# Antibody Fv variants against a CENP-V/GFA domain-containing protein

Target, a CENP-V/GFA domain-containing protein: MSYQSEAEPRYSFNCHCRDCQKVTGSAYAPIAFFHQSELKVSGELKYFETLGSSGRAIKRAFCPTCGSQLFGLPEIAPEMISIRAGTLDDPSLYQPRAEVFVSQAYAWDTLNPNLRHFEKMIEKSKK

Starting Fv: VH: EVQLVQSGAEVKKPGASVKVSCKASGYNLTYGITHWVRQAPGQGLEWIGYILLLFESTTYRRKFQGRVTMTADTSTSTVYMELSSLRSEDTAVYYCARIGGEGSGLGFAYWGQGTLVTVSS VL: DVQVTQSPSSLSASVGDRVTITCRSSQSVTKFLGGYLLSWYLHKPGKAPQLLIYEASNRASGVPDRFSGSGSGTDFTLTISSLQPEDFATYYCQQYDFGLGTFGQGTKVEIK

Modelled complex:
């Protein structure tokens, strides 16, 4: 099971929400966002559907052979796909711009002080 | 229920700029992609570009690159499209539109009522 | 760049007629997990466009069942099985390419 990106991520952030902690078994999920047309996937996939913290359905794909969590298809942004950075062919492309849902981080989690921190999802200032 | 309500008609001189607003209700503007489409008299629909506020992402059709700017104000749930260096060929009805998602896939299910921009010398 | 061509550019028809409009895209574009990103719209002067068909063949909510879409790959068809007075309008197909929406030039359906 593999996939290739023909572009750099549109945006990247570390998500510390409880759902991301549970699905990764870790402190956070390193998430890179692409438009769906920017990825090519090969091999078999298996899906789970869960409710995200917004109450919207989230489909998450994993490799049925090795169990690696690969990507999510967020209903709220149906044109996008979210990739776990560790599954990129070239993980050095992962350059997170923010830490999100830091309000849900536990004390053993280490946040990058050089990134913007958001208590929840990213909020944009008005202009 | 998703609704998009646009600002009123504008009359501009060549070389000026116009800023059209699109007020959204029924969804969180931060998470959606807002597209802009125009139709000049006697012409078909022409896609201009989009803004996705969550990722600070804008994409413009090449012919508009450098003349169009899309911004948003989340406190008023409003997206703006500004077109500068206007010429007579920019006379058109300008629409904001949004992908519907559920039951509409990636089709543009929601449209504003349109804003006529007239550029006359 | 994706190029989208409709045929015919116009046609004349009577109420009750079956109308067929074709759309050809220079590239096949699908969702990541299948489904063609080809949509059809109805547009009348002074009104916003109305989504009729998404993903080549699915009717949008509230669209009468006389409208149907078909096709695959790069070739798609919109069919109106029995034209009604409110169906005299211009029809557009659109190839969506994840942020890049390309419309066909339009097909004007006029009363005979």
């Amino acid at each position: 099971m593999s996939y290739q990106s023909e572009a750099e991520p549109r945006y990247s952030f570390n998500c510390h929400c409880r759902d991301c902690q549970k699905v990764t078994g870790s402190a956070y999920a390193p998430i890179a966002f692409f438009h769906q047309s920017e990825l090519k996937v090969s091999g078999e996939l298996k899906y789970f559907e869960t409710l995200g913290s917004s109450g919207r359905a989230i489909k998450r794909a994993f490799c049925p052979t090795c169990g690696s969590q690969l990507f999510g298809l967020p209903e709220i942004a149906p044109e996008m796909i979210s990739i776990r950075a560790g599954t990129l062919d070239d993980p050095s492309l992962y350059q997170p711009r923010a830490e999100v849902f830091v309000s849900q981080a536990y004390a053993w989690d280490t946040l990058n002080p050089n990134l913007r921190h958001f208590e929840k999802m990213i909020e944009k200032s008005k202009k | 229920e998703v609704q998009l309500v646009q600002s009123g008609a504008e009359v501009k001189k060549p070389g000026a700029s116009v800023k059209v607003s699109c007020k959204a209700s029924g969804y969180n503007l931060t998470y959606g992609i807002t597209h802009w489409v125009r139709q000049a008299p006697g012409q078909g629909l022409e896609w201009i570009g989009y803004i996705l506020l969550l990722f600070e992402s804008t994409t413009y059709r090449r012919k508009f690159q450098g003349r169009v700017t899309m911004t948003a104000d989340t406190s008023t749930s409003t997206v703006y499209m500004e077109l500068s260096s206007l010429r007579s060929e920019d006379t058109a009805v300008y629409y904001c539109a949004r992908i519907g998602g559920e039951g509409s896939g990636l089709g543009f299910a929601y449209w504003g009522q349109g804003t006529l921009v007239t550029v006359s010398s | 760049d994706v190029q989208v061509t409709q045929s015919p550019s116009s046609l004349s028809a009577s109420v009750g007629d079956r109308v067929t409009i074709t759309c050809r895209s220079s590239q096949s574009v699908t969702k990541f997990l299948g489904g063609y990103l080809l949509s059809w719209y109805l547009h009348k002067p002074g009104k916003a466009p109305q989504l009729l068909i998404y993903e080549a063949s699915n009717r949008a909510s509230g669209v009468p069942d006389r409208f149907s879409g078909s096709g695959s790959g790069t070739d798609f068809t919109l069919t109106i099985s029995s034209l009604q007075p409110e169906d005299f309008a211009t029809y557009y197909c659109q190839q969506y390419d994840f942020g890049l929406g390309t419309f066909g030039q339009g097909t004007k359906v006029e009363i005979k």

Binder residues are marked HC (heavy chain) or LC (light chain), and numbering is sequential along each chain. All structures and binding outcomes here are computational predictions, not measurements.

The site spans target strands and loops. The HC loops cover target Ile76, Pro78, Glu79 and Met80, and reach aromatic Tyr11 and Phe33, nonpolar Met121 and Ile122, and basic Arg97 and Lys124. The LC meets the polar target segment from His35 to Ser37 and a hydrophobic patch containing Phe71, Leu73 and Ile81. Each step is compared with the template, the best design up to that point.

## The light-chain loops

Step 1 tests LC Phe98→Leu. Predicted verdict: a gain. In CDR-L3, the phenylalanine lies against target His35, Gln36, Ser37 and Glu79. Leucine instead rests on target Glu38 and hydrogen-bonds through its backbone to Ser37, while LC Phe32 gains a main-chain bond with target Gln36. The smaller side chain may let the loop settle against this short helix. The edit enters the template.

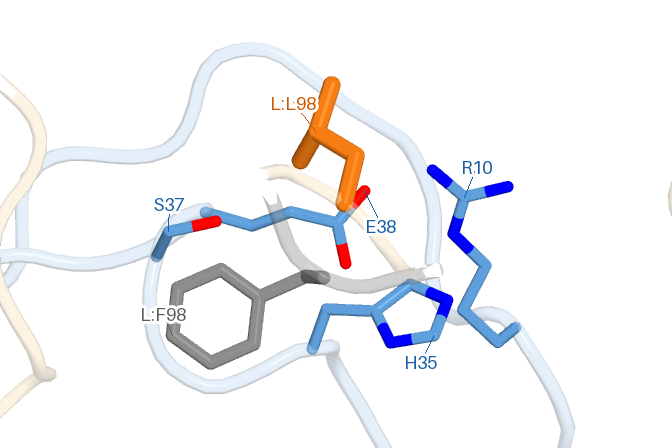
LC Phe98→Leu near target Arg10, His35, Ser37 and Glu38, with the old binder overlaid on the new pose (old side chain gray, new orange, target blue). Here and below, any dashes link polar atoms that lie close in one sampled model; the description keeps to bonds found in a majority of the models.

In step 2, LC Tyr96→Phe has a favorable predicted effect on complex formation. Without its hydroxyl, this CDR-L3 ring trades target Glu79 for target His35. HC His35 now hydrogen-bonds to target Glu79, HC Leu52 reaches target Met80 and HC Leu54 reaches target Ile76. These gains plausibly outweigh the losses, which include the new main-chain bond of LC Phe32. The edit is kept.

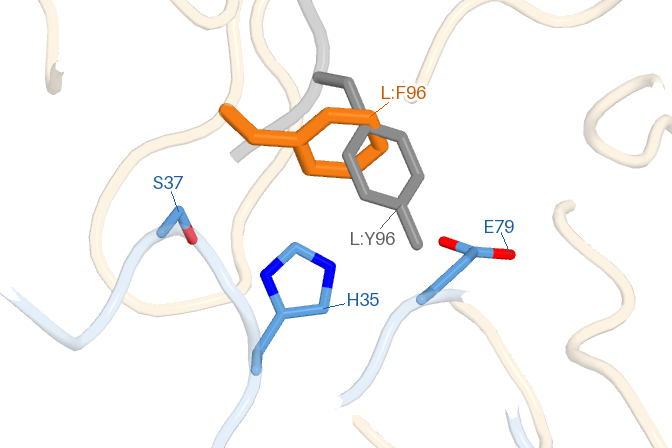
LC Tyr96→Phe beside target His35, Ser37 and Glu79.

Step 3, LC Leu33→Arg, can be regarded as neutral for predicted binding. The CDR-L1 leucine contacts target Phe71 and Leu73. Arginine lies along target Tyr47 and Leu73, with its charge near the likewise positive Lys59. Its aliphatic stem may stand in for leucine, but the template stays as it is.

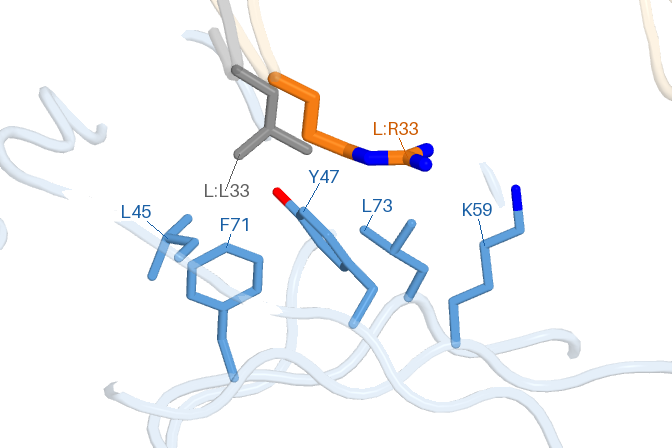
LC Leu33→Arg among target Tyr47, Lys59, Phe71 and Leu73.

Step 4, LC Asp97→Tyr + LC Leu98→Asn, counts as neutral for modelled binding. Either residue at LC 97 only grazes target Ser37. Asparagine keeps the main-chain bond with target Ser37 but gives up Arg10 and Glu38, suggesting that backbone placement matters more here than leucine itself. Neither edit is kept.

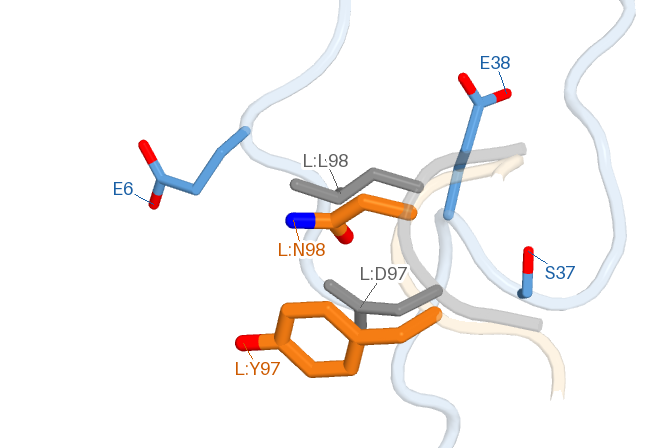
LC Asp97→Tyr + LC Leu98→Asn near target Glu6, Ser37 and Glu38.

## The heavy chain around target Pro78 and Glu79

With HC Ile33→Lys in step 5, the binder's predicted hold loosens sharply. The CDR-H1 isoleucine sits against target Glu79. Lysine retains that contact and adds a hydrogen bond to target His35, but HC Leu52, HC Leu106 and LC Thr30 lose target Met80, Gln36 and Ser37, respectively. A long, charged side chain seems to disturb packing in both chains, despite the nearby acid. The edit is dropped.

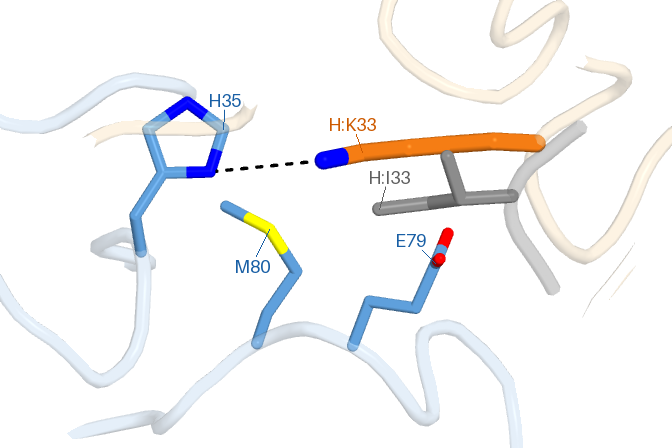
HC Ile33→Lys beside target His35, Glu79 and Met80.

Step 6 tests HC Tyr31→Asp. Predicted verdict: neutral. The CDR-H1 tyrosine leans on target Ile76, whereas aspartate only skims the loop from Glu75 to Pro78. New contacts from HC Phe55 to target Phe13 and Ile122 may compensate. The template retains tyrosine.

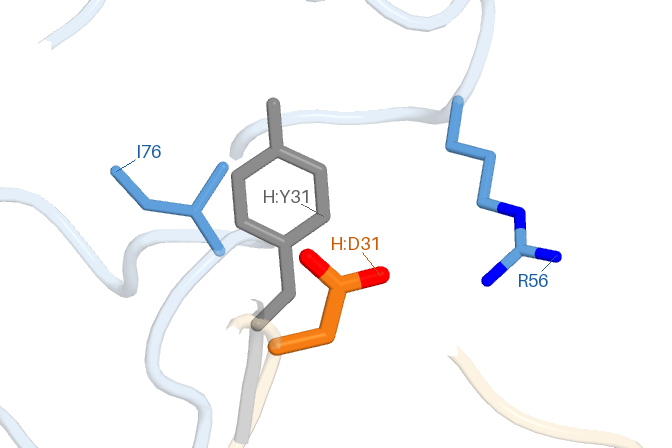
HC Tyr31→Asp with target Arg56 and Ile76.

In step 7, the computed consequence of HC Gly32→Tyr + HC Leu54→Ile is a gain in complex formation. The CDR-H1 glycine has no stable partner, while tyrosine covers target Pro78, a common pairing of aromatic and proline rings. In CDR-H2, isoleucine keeps target Ile76 and Ile122 and adds Met121. HC Tyr31 also gains a main-chain hydrogen bond with target Ala77. Fuller nonpolar coverage is a likely cause, though neither edit can be credited alone. Both enter the template.

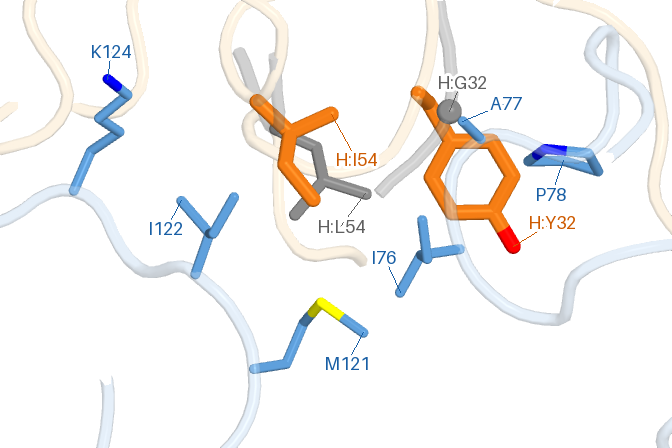
HC Gly32→Tyr + HC Leu54→Ile with target Ile76, Ala77, Pro78, Met121 and Ile122.

Step 8, HC Ile99→Arg, reads as a neutral edit for predicted binding. Both CDR-H3 side chains lie against target Pro78 and Glu79. Arginine forms no salt bridge with the glutamate, which may be why its charge adds nothing. Isoleucine stays.

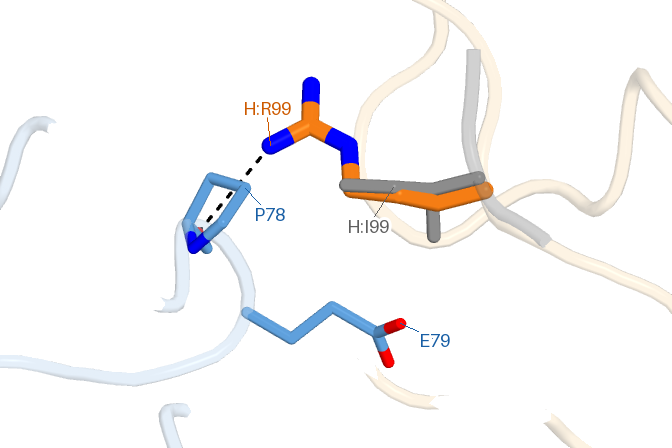
HC Ile99→Arg beside target Pro78 and Glu79.

## CDR-L1, CDR-H2 and neighboring loops

Step 9, LC Leu33→Ile, rates as neutral for modelled binding. Isoleucine preserves the contacts with target Phe71 and Leu73 and adds Tyr47, while HC Leu106 loses target Gln36. This hydrophobic patch appears tolerant of side-chain shape. The template is unchanged.

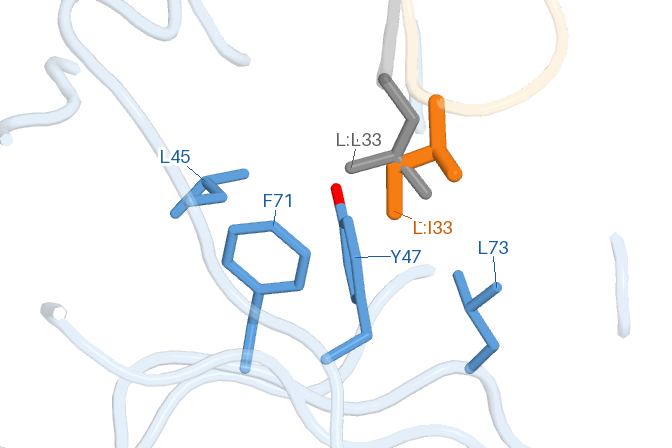
LC Leu33→Ile among target Leu45, Tyr47, Phe71 and Leu73.

With HC Phe55→Thr + HC Leu106→Phe in step 10, the predicted grip on the target becomes far weaker. In the template, HC Phe55 nestles among target Tyr11, Phe33, Ile76 and Ala77, and HC Leu106 of CDR-H3 meets target Gln36 and Glu79. The variant cannot be placed reliably, so its contacts are unknown. Losing the aromatic ring, crowding CDR-H3, or both could be responsible. Both edits are discarded.

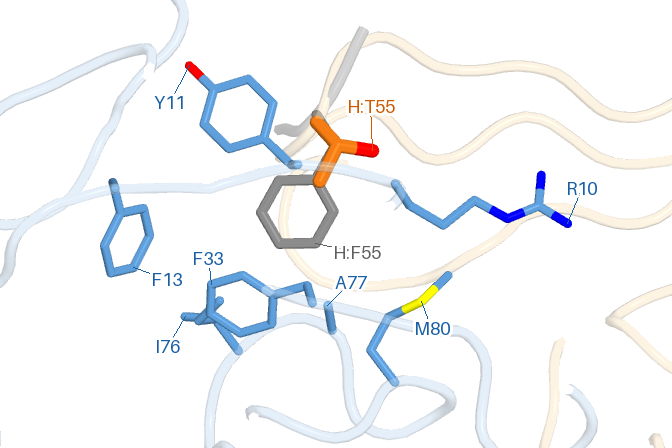
HC Phe55→Thr, overlaid on the template's pose, among target Tyr11, Phe33, Ile76 and Ala77.

Step 11 tests LC Leu37→Phe. Predicted verdict: neutral. This CDR-L1 position keeps target Gln36 and exchanges Ser37 for target His35. The HC both gains and loses contacts, so the ring apparently just redistributes packing. Leucine is retained.

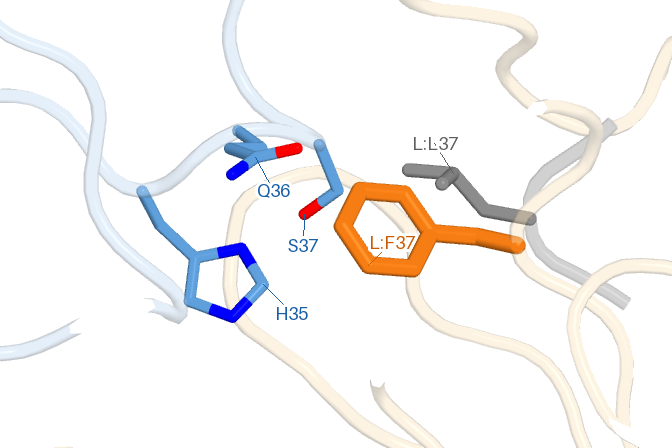
LC Leu37→Phe near target His35, Gln36 and Ser37.

In step 12, HC Thr59→Gln + LC Asp97→Leu makes no appreciable difference to computed complex formation. The CDR-H2 threonine hydrogen-bonds to target Arg10, which glutamine merely brushes, and LC 97 remains marginal near target Ser37. That hydrogen bond seems dispensable in this pairing. Neither edit is adopted.

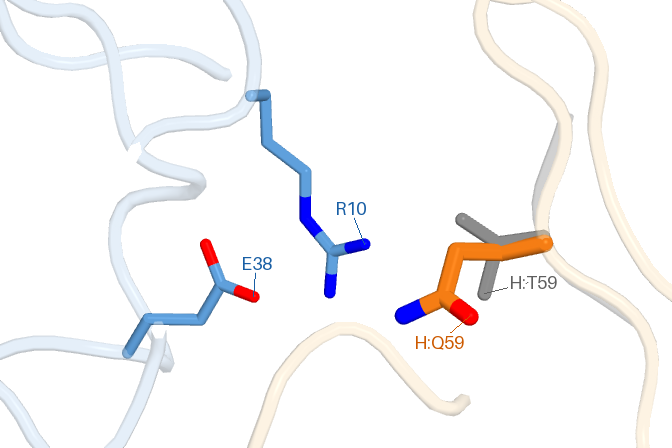
HC Thr59→Gln with target Arg10 and Glu38.

Step 13, HC His35→Arg + LC Phe32→His, amounts to a downgrade in predicted binding. In CDR-H1, arginine replaces the hydrogen bond to target Glu79 with a salt bridge and also bonds to target His35. In CDR-L1, histidine bonds to the backbone of target Gln36 but gives up Leu73 and Ile81. LC Leu98 also loses its bonds to target Ser37. The new polar contacts probably fail to repay these losses, although the edits cannot be separated. The template stands.

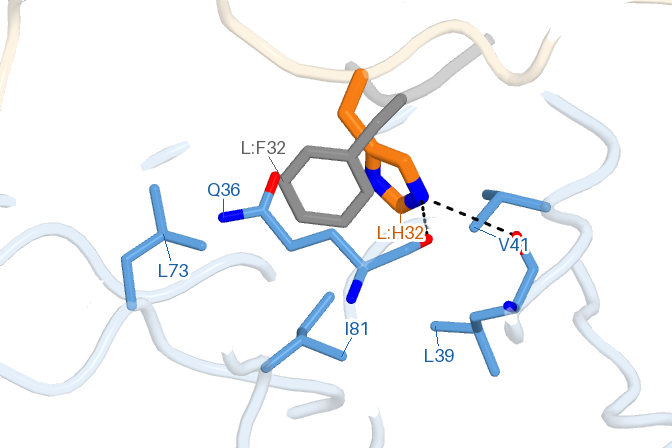
LC Phe32→His among target Gln36, Leu39, Val41, Leu73 and Ile81.

Step 14, HC Ile54→Leu + HC Glu56→Asp, qualifies as neutral for modelled binding. Leucine loses target Met121. Glutamate forms salt bridges with target Arg97, Arg116 and Lys124, of which the shorter aspartate reaches only Lys124. Tolerance of the return to leucine hints that HC Tyr32 matters more in step 7, but the accompanying edit leaves this uncertain. Neither change is kept.

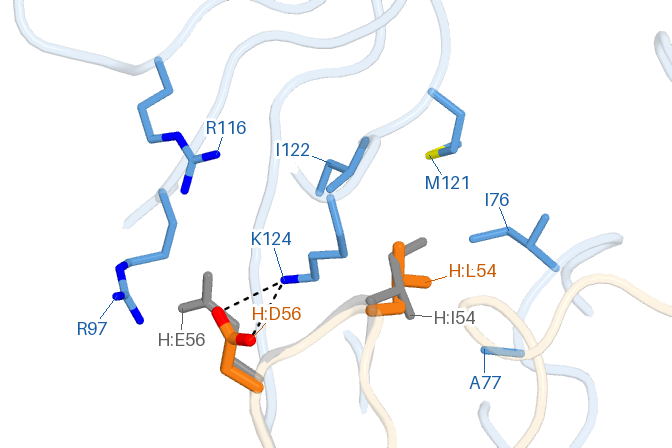
HC Ile54→Leu + HC Glu56→Asp with target Ile76, Arg97, Arg116, Met121, Ile122 and Lys124.

With LC Phe32→Tyr in step 15, the predicted hold is essentially unchanged. Both rings contact target Gln36, Leu73 and Ile81, and the hydroxyl finds no evident partner. Phenylalanine remains.

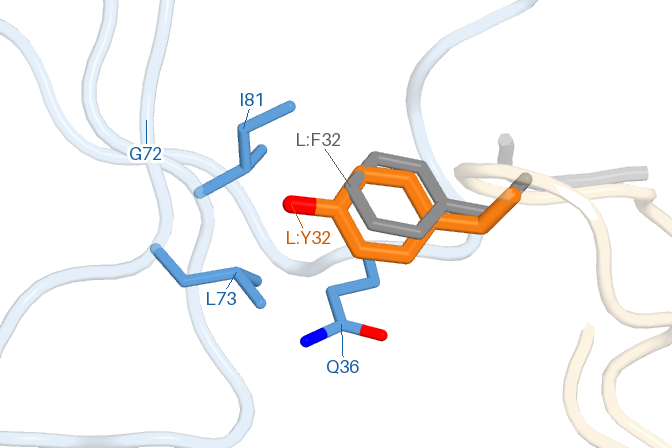
LC Phe32→Tyr beside target Gln36, Leu73 and Ile81.

Step 16 tests HC Phe55→Tyr + LC Phe32→Trp. Predicted verdict: neutral. Tyrosine keeps target Tyr11 and Phe33 but trades Ile76 and Ala77 for Met80. Tryptophan keeps target Gln36 and Ile81, leaves Leu73 and spreads over Leu39, Val41 and Phe71. Both sites seem to accept a larger aromatic without net benefit, and the edits are not carried forward.

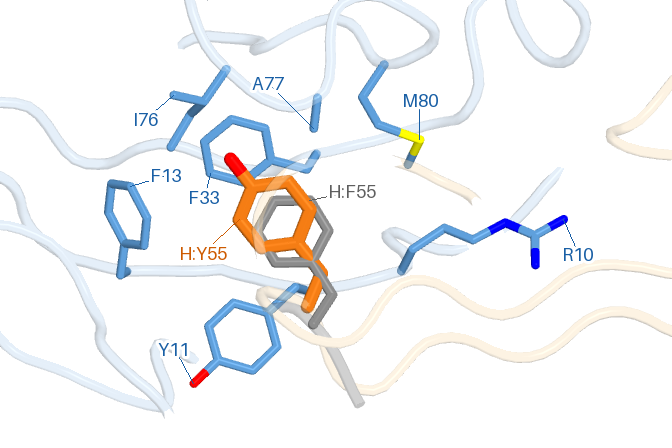
HC Phe55→Tyr among target Tyr11, Phe33, Ile76, Ala77 and Met80.

## The interface as a whole

The best design comes from step 7 and carries LC Phe98→Leu + LC Tyr96→Phe + HC Gly32→Tyr + HC Leu54→Ile. Its predicted binding is far better than that of the starting Fv, and its interface is modelled with moderate confidence.

Final Fv: VH: EVQLVQSGAEVKKPGASVKVSCKASGYNLTYYITHWVRQAPGQGLEWIGYILLIFESTTYRRKFQGRVTMTADTSTSTVYMELSSLRSEDTAVYYCARIGGEGSGLGFAYWGQGTLVTVSS VL: DVQVTQSPSSLSASVGDRVTITCRSSQSVTKFLGGYLLSWYLHKPGKAPQLLIYEASNRASGVPDRFSGSGSGTDFTLTISSLQPEDFATYYCQQFDLGLGTFGQGTKVEIK

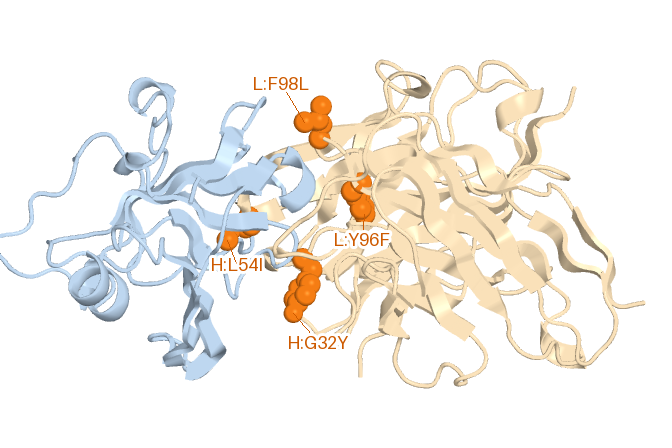
The final complex, with the target pale blue, the binder pale orange and side chains that differ from the start as orange spheres.

The predictions favor largely nonpolar cover for the target loop from Ile76 to Met80: tyrosine at HC 32, aliphatic residues at HC 33, 52 and 54, and an aromatic at HC 55 that also reaches target Tyr11 and Phe33. HC His35 supplies a hydrogen bond to target Glu79, and an acid at HC 56 complements the basic patch around target Lys124.

On the LC, they favor a hydrophobic aromatic at 32, phenylalanine over tyrosine at 96, and a side chain smaller than phenylalanine at 98, where the backbone pairs with target Ser37. HC 31, 59 and 99 and LC 33, 37 and 97 tolerate the substitutions tried. The predictions argue against lysine at HC 33, despite the neighboring target acid. On the evidence of paired edits only, they also disfavor arginine at HC 35 with histidine at LC 32, and removing the ring at HC 55 while enlarging HC 106.